# Nanobody mutations against an Actinomycetes phage tail protein

Target, a phage tail protein from Actinomycetes (possibly one domain of it): MAIKHRKNKVITFALDTTNEFACQISQWELSNNTDDPEKIYSYCPDGEDFEEVDPAWSLTLTFYSDWTEDGISDYLMLHDGENVTFQLDNHPDIVGEHVRWAGTLRLKAPSIGGEVRETETQEAEFQIIGKPVYSRPVPSEG

Starting nanobody, numbered sequentially along the chain: EVQLVESGGGLVQAGGSLRLSCVASGIILSKLQSAWYRQPPGNERDWVATIVNERIYYADSVKGRFTVSRDNAKNTLYLQMNSLEPEDTATYYCWDASYGIWGQGTLVTVSS

In silico complex, binder last:
Amino acid sequence: MAIKHRKNKVITFALDTTNEFACQISQWELSNNTDDPEKIYSYCPDGEDFEEVDPAWSLTLTFYSDWTEDGISDYLMLHDGENVTFQLDNHPDIVGEHVRWAGTLRLKAPSIGGEVRETETQEAEFQIIGKPVYSRPVPSEG
Amino acid sequence: EVQLVESGGGLVQAGGSLRLSCVASGIILSKLQSAWYRQPPGNERDWVATIVNERIYYADSVKGRFTVSRDNAKNTLYLQMNSLEPEDTATYYCWDASYGIWGQGTLVTVSS
Repeated sequence: MAIKHRKNKVITFALDTTNEFACQISQWELSNNTDDPEKIYSYCPDGEDFEEVDPAWSLTLTFYSDWTEDGISDYLMLHDGENVTFQLDNHPDIVGEHVRWAGTLRLKAPSIGGEVRETETQEAEFQIIGKPVYSRPVPSEG
Repeated sequence: EVQLVESGGGLVQAGGSLRLSCVASGIILSKLQSAWYRQPPGNERDWVATIVNERIYYADSVKGRFTVSRDNAKNTLYLQMNSLEPEDTATYYCWDASYGIWGQGTLVTVSS
């Protein structure tokens, strides 16, 4: 069997439902930073388990700056600290490979600045409430 | 078709309580991430609470006053709102992460 592989070329990405920014995004990373659980013990004969650990997920974006009104840079500066919905659709153009991550994240103003004569880019990392929901977007057919 | 329908809004005095319902059809809420958001008049939509499986997360402004629960048999998400304040006045929306859909909203007005 051949190795299945894709270049990560087509996404859609929306914040607060209607603010779509995929065309500005050059990189994204959805990271699971949840700590590994430690073992816990009790005085019962089978008293061994793992501690519960709070989920810690983040979404990091690298994007080309857009400081026009409602551009991604302007939007993130104006809404710093707000909790909004996010939805990232990966491979929405490929039958059987369209997957989605969605949830609520806390917006954070992007890094600001850059070097002369380089393409202006910014990076922002958003903390996710709980964990992202992974799904395959299909019509509800039971 | 997939739908979320909120109900239970109305006029209440400060310090009062309301219970909002979000009934889902065409999807099963029990294993999905669902959330409550609210939009105060003339303002942007604010996050209120999220339920992920068995964990529930609340905005700081509602912690201790609002409680989320789910009735899987009725496919319904609830928001119990206690100790209401005039700043809680808003249209309340239910949202489902898996389908990316919103309900139509239910208006809550808290008078001083």

Every structure and binding outcome here comes from computation, with nothing measured in the lab.

## CDR contacts around target I129 and K131

Round 1 is G26Y+Y57N. Binder G26 in CDR1 has no lasting contact, while Y57 in CDR2 lies against target I129 and G130. Once the pair is introduced, the nanobody becomes a far weaker predicted binder than the baseline, which is the starting design. The complex cannot be modelled reliably. Asparagine may cover the greasy isoleucine poorly, though replacing a flexible glycine could also matter.

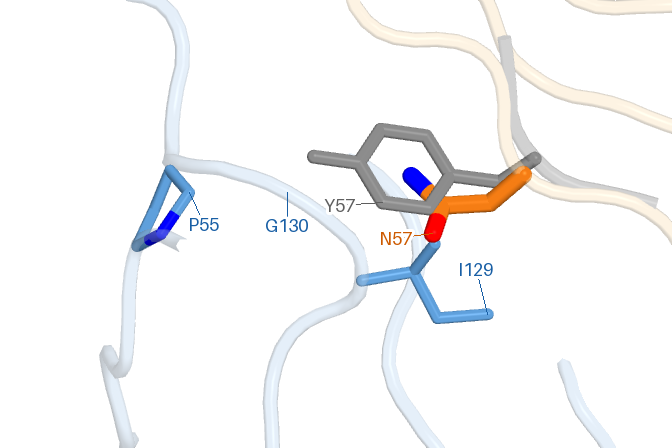
Y57N near target P55, I129 and G130, with the old side chain gray, the new one orange and target residues blue. Each close-up shows one of several predicted models, with close polar atoms joined by dashes; some don't hold up in repeat predictions, and the text doesn't count them.

Round 2 is T50F+S98D. Binder T50 grazes target T104 and I129, and the S98 backbone hydrogen bonds to target R100. Set against the baseline, predicted binding is far inferior, with no dependable placement. Phenylalanine may crowd a spot sized for threonine, but the added charge is also a suspect.

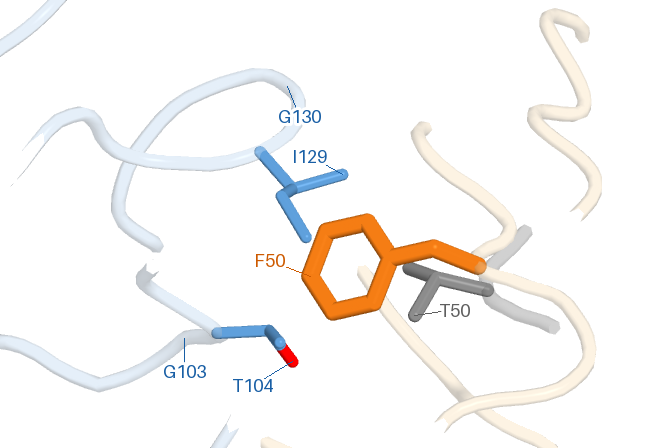
T50F near target G103, T104, I129 and G130.

Round 3 is Q33E+Y99F. Binder Q33 hydrogen bonds to the backbone of target K131 and rests on V133, while Y99 brushes target R100 and V138. Here predicted binding gets much worse, and the pose is uncertain. Glutamate keeps the shape of glutamine but cannot donate a hydrogen bond, a plausible cost that this pair does not isolate.

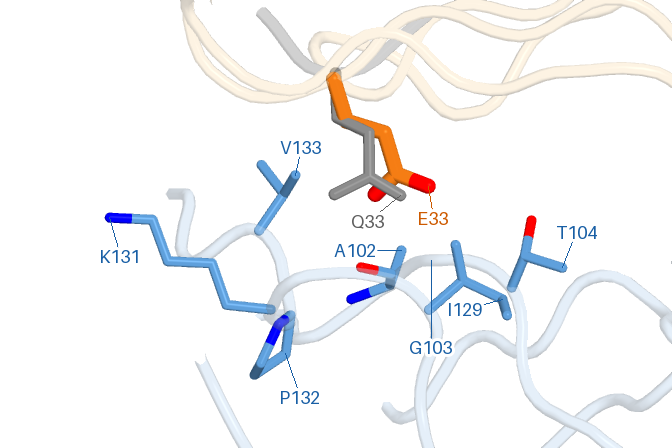
Q33E laid onto the earlier design's pose, near target T104, K131 and V133.

Round 4 is Y57W+A97G. Binder Y57 covers target I129 and G130, and A97 sits against target A102 and V133. This variant is predicted to bind more weakly than the baseline, and no trustworthy pose emerges. Tryptophan may fit differently despite being aromatic, while glycine removes a methyl contact and could loosen CDR3.

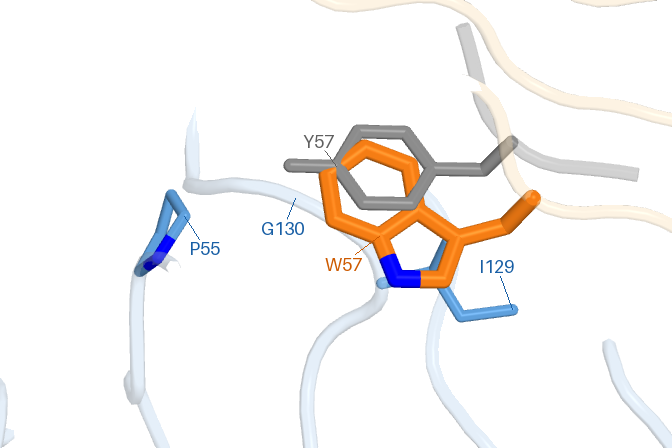
Y57W near target P55, I129 and G130.

Round 5 is T50K+R55K. Binder T50 lightly meets target T104 and I129. Binder R55 forms a salt bridge with target D54, hydrogen bonds to the V53 backbone and leans on P55. With both lysines in, predicted binding weakens sharply and the docking is unresolved. A long, charged side chain may suit position 50 badly, and lysine at 55 offers fewer hydrogen-bonding options than arginine.

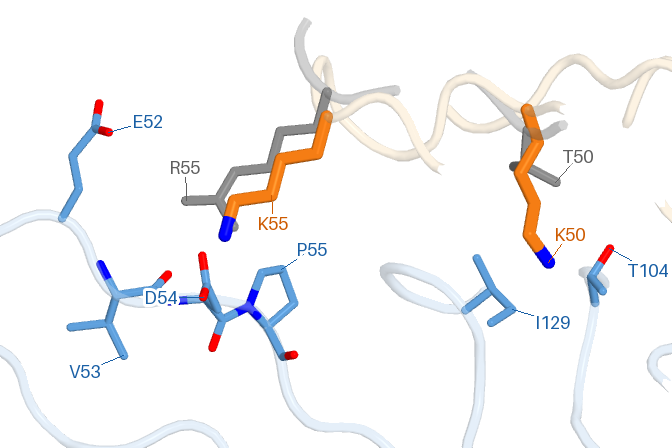
R55K and T50K laid onto the earlier design's pose, near target D54, P55, T104 and I129.

## CDR3 and the target's strands

Round 6 is G26P+S98Q. Binder G26 makes no regular contact, and S98 bonds to target R100 through its backbone. In the modelled complex, the variant binds about as favorably as the baseline and is not kept. P26 stays off the target, while the Q98 backbone bonds to target S135 instead. One backbone bond probably substitutes for the other.

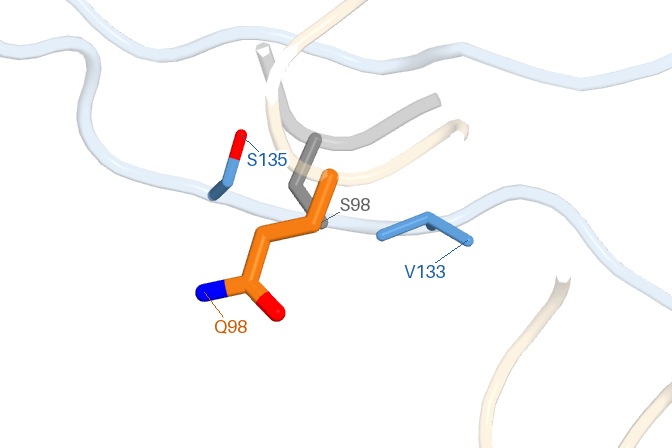
S98Q near target V133 and S135.

Round 7 is W95F+G100R. Binder W95 lies over target T85 and G103, and binder G100 skims target Q87 and R100. With these mutations, the nanobody becomes a much weaker predicted binder, lacking a reliable pose. The smaller ring may cover less of the strands, and the new arginine could be repelled by the target's own R100.

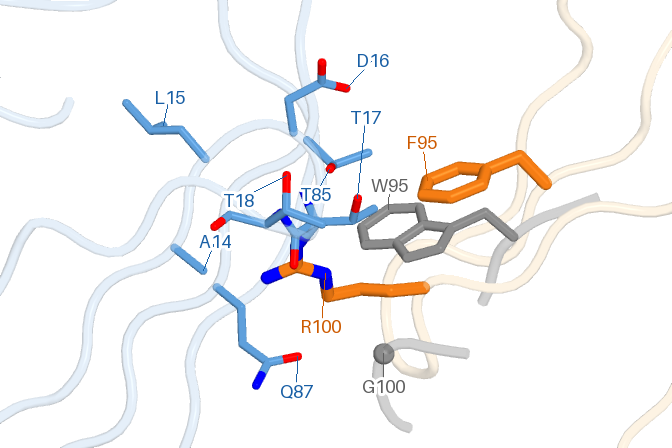
G100R and W95F near target D16, T17, T85 and Q87.

Round 8 is N53W+W95F. Binder N53 only brushes target K131, while W95 covers target T85 and G103. Predicted binding is far inferior to the baseline, and the arrangement is again uncertain. Both W95F variants fare badly, which suggests the larger ring matters, although each carries a bulky second mutation.

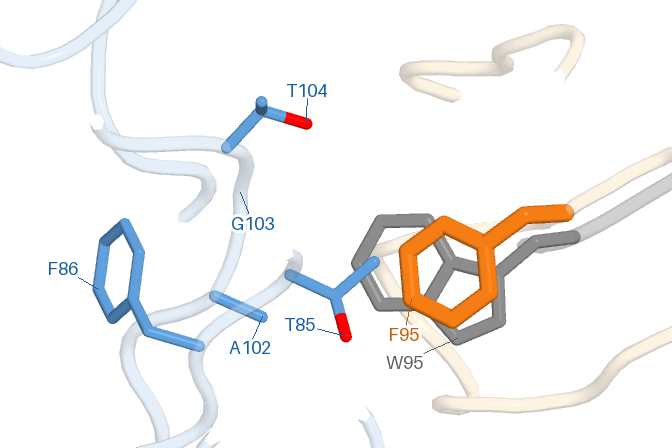
W95F near target T85, A102, G103 and T104.

## Binder Q33 and CDR2

Round 9 is Q33V+Y57H. Binder Q33 reaches the target K131 backbone and V133, and Y57 meets target I129 and G130. Predicted binding gets much worse, with no convincing complex. Valine has no side-chain hydrogen bond to offer, and histidine is smaller and more polar than tyrosine, so either could be responsible.

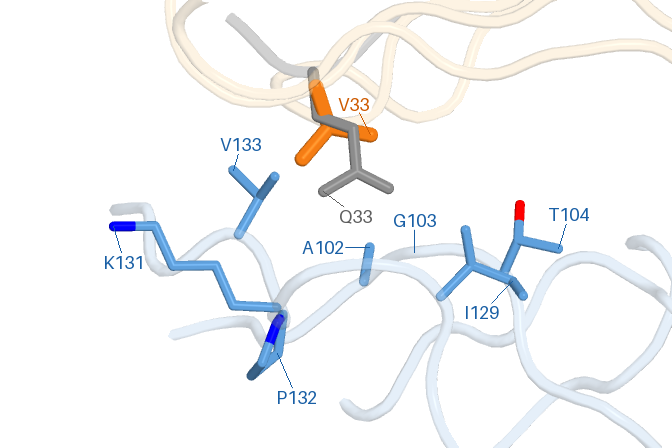
Q33V laid onto the earlier design's pose, near target I129, K131 and V133.

Round 10 is Q33I+R55I. Binder Q33 bonds to the target K131 backbone, and R55 pairs with target D54. This variant is expected to bind far more weakly than the baseline and cannot be placed with confidence. Hydrocarbon side chains probably cannot stand in for those polar links.

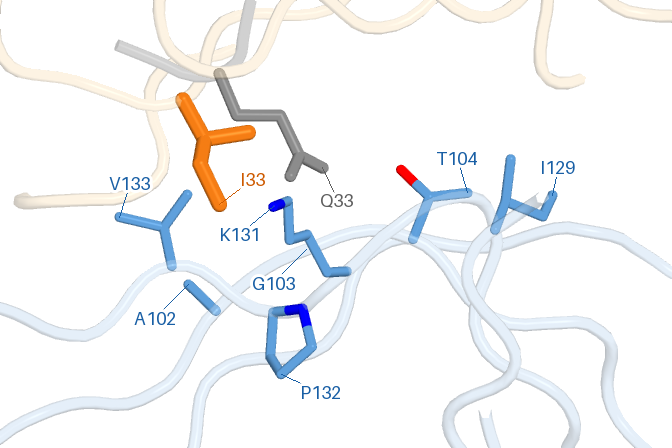
Q33I near target I129, K131 and V133.

Round 11 is R55Y+A97G. Binder R55 engages target V53, D54 and P55, while A97 touches target A102 and V133. When these are applied, predicted binding weakens greatly and the pose is ill-defined. Losing the salt bridge and losing the methyl group are both plausible causes. The starting design remains the baseline.

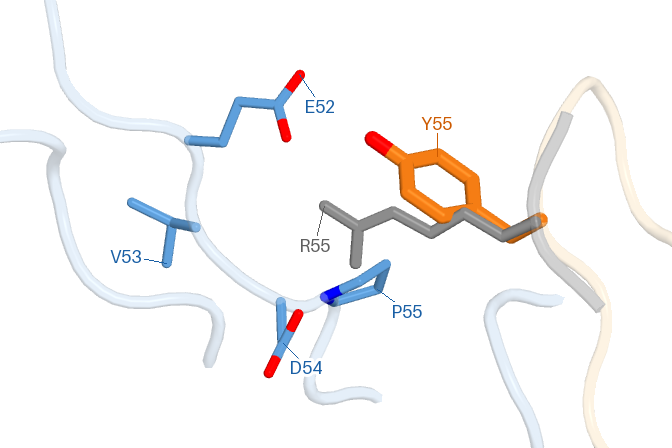
R55Y laid onto the earlier design's pose, near target E52, V53, D54 and P55.

## CDR3 positions 98 to 100, with CDR1 and CDR2

Round 12 is Y99S+G100T. Binder Y99 grazes target R100 and V138, and binder G100 grazes target Q87 and R100. In the model, the variant binds more favorably and becomes the new baseline. S99 still only brushes target R100, but T100 now hydrogen bonds to target Q87 and rests against it. Binder R55 also gains a salt bridge to target E52. Threonine's hydroxyl and methyl seem well matched to the glutamine, though the two mutations share the result.

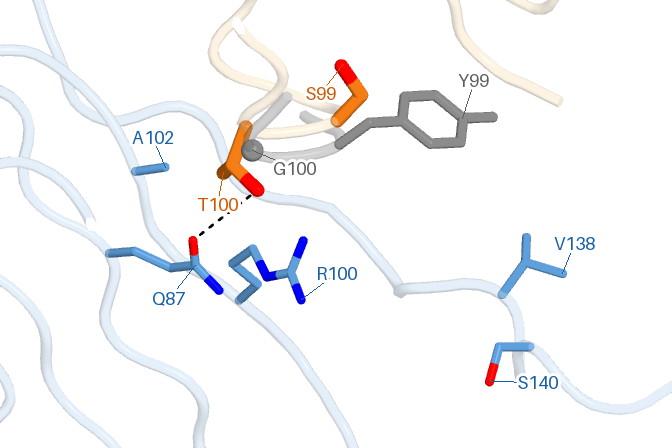
G100T and Y99S near target Q87, R100 and V138.

Round 13 is R55L+T100S. Binder R55 now pairs with target E52 and D54 and touches P55, while T100 bonds to and nestles against target Q87. With this pair, the nanobody becomes a weaker predicted binder than the baseline. L55 keeps only the target P55 contact, and S100 keeps the hydrogen bond without the close fit. The lost charge pairing, the lost methyl or both likely account for the drop.

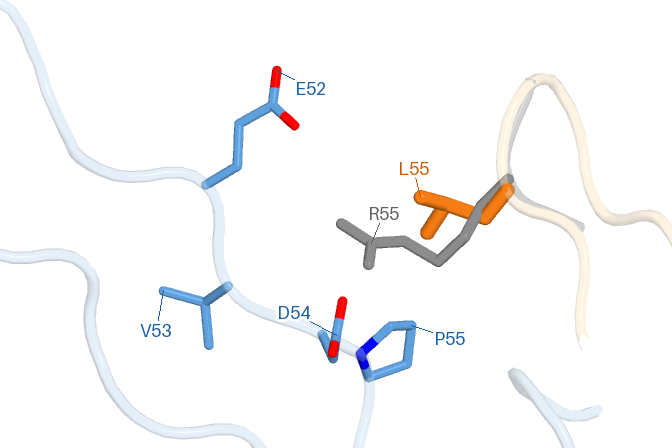
R55L near target E52, V53, D54 and P55.

Round 14 is Q33T+Y57I. Binder Q33 still meets target K131 and V133, and Y57 covers target I129 and G130. Against the baseline, predicted binding is far inferior, without a credible pose. Threonine is polar but may be too short to reach the target backbone, and isoleucine lacks a flat ring to lay over glycine.

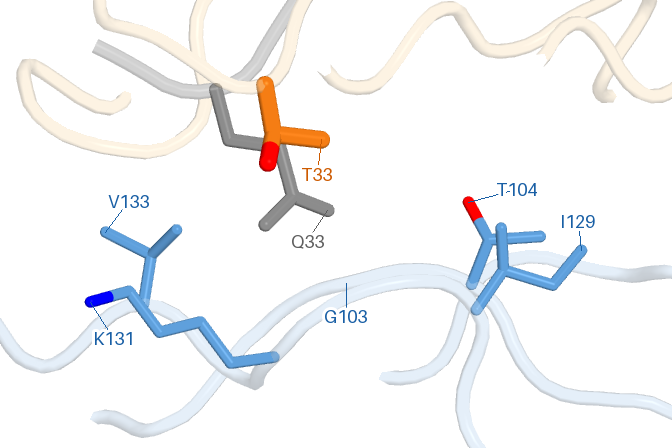
Q33T near target I129, K131 and V133.

Round 15 is N53S+S98G. Binder N53 skims target K131, and S98 now only lightly meets target R100, V133 and S135. Predicted binding stays about where it was, so the baseline stands. S53 has no persistent contact, the G98 backbone bonds to target S135, and binder R55 loses its bridge to target E52. Neither original side chain appears to contribute much.

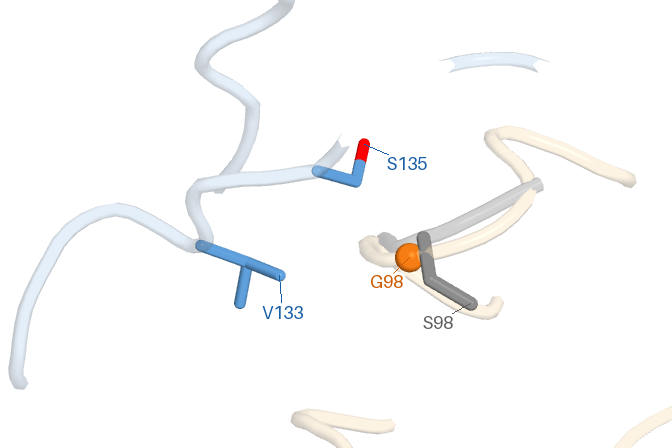
S98G near target V133 and S135.

Round 16 is V52T+S98Y. Binder V52 rests on target K131, while S98 grazes target R100, V133 and S135. This variant is predicted to bind more strongly and takes over as the baseline. Y98 lies against target V133 and S135, T52 makes no stable contact, and binder R55 gives up its bridge to target E52. The ring's added coverage is the likelier explanation, but no variant separates it from V52T.

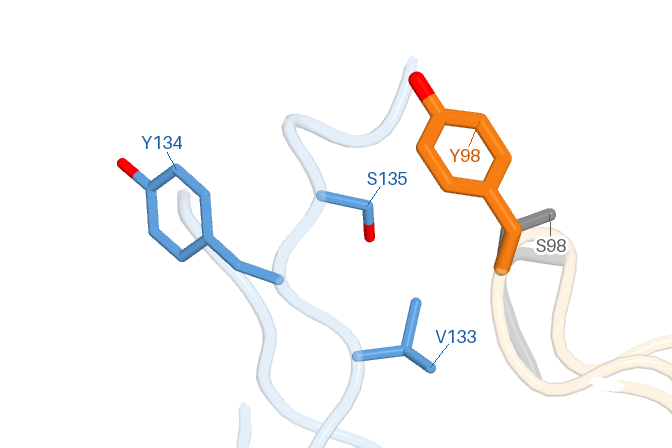
S98Y near target V133, Y134 and S135.

Round 17 is K31I+S99Y. Binder K31 has no consistent contact, and S99 just brushes target R100. With both applied, predicted binding is essentially unchanged, and the baseline is retained. I31 stays off the target, and Y99 brushes target R100 much as serine does. That hints, without proof, that G100T matters more than Y99S in round 12.

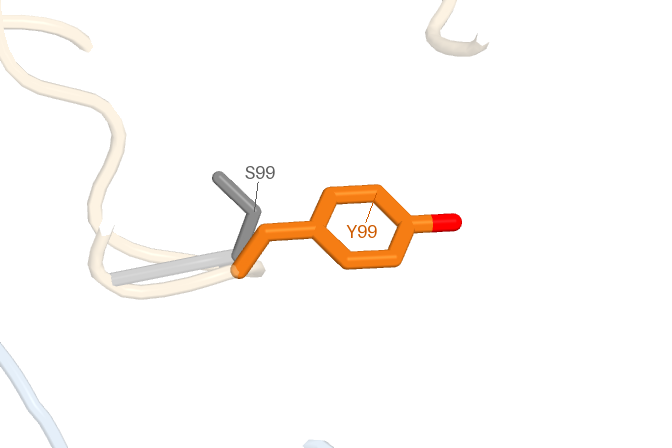
S99Y, with no target residue close enough to be drawn.

## The whole interface

The best design is the round 16 variant, V52T+S98Y+Y99S+G100T relative to the start. Its predicted binding is far better than the starting design's, and its modelled interface is moderately confident.

Final sequence: EVQLVESGGGLVQAGGSLRLSCVASGIILSKLQSAWYRQPPGNERDWVATITNERIYYADSVKGRFTVSRDNAKNTLYLQMNSLEPEDTATYYCWDAYSTIWGQGTLVTVSS

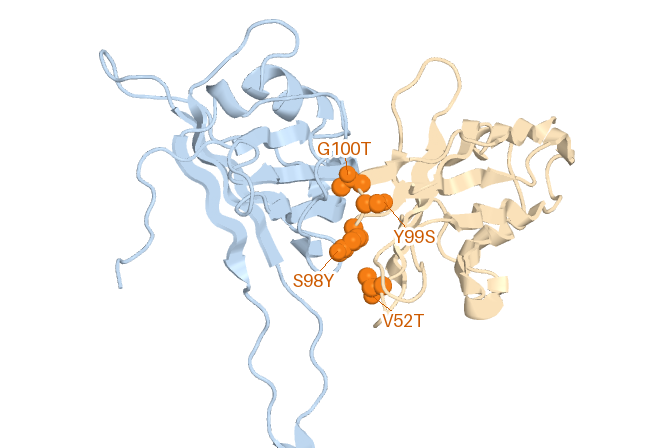
The final complex, with the target pale blue, the binder pale orange and side chains that differ from the start as orange spheres.

The predictions favor keeping an aromatic core. Binder W95 covers target T85, A102 and G103, with the small A97 on target V133, and Y57 covers target I129 and G130. Framework residues Y37, W47 and W102 add contacts around target N83, T85, T104 and T17, though none is mutated here.

Around that core, the models favor a long neutral amide at binder 33 for the target K131 backbone, and arginine at 55 for target D54. Binder E54 also pairs with target K131 in the final model. The predicted gains come with a ring at 98 over target V133 and S135, and a small hydroxyl-bearing threonine at 100, which in the final model touches target Q87 and hydrogen bonds to target R100.

Binder positions 26, 31, 53 and 99 tolerate at least some changes. The predictions argue against replacing Q33, R55, Y57, W95 or A97, against large side chains at 50, and against aspartate at 98 or arginine at 100. Because every round changes two positions, each of these preferences remains an inference.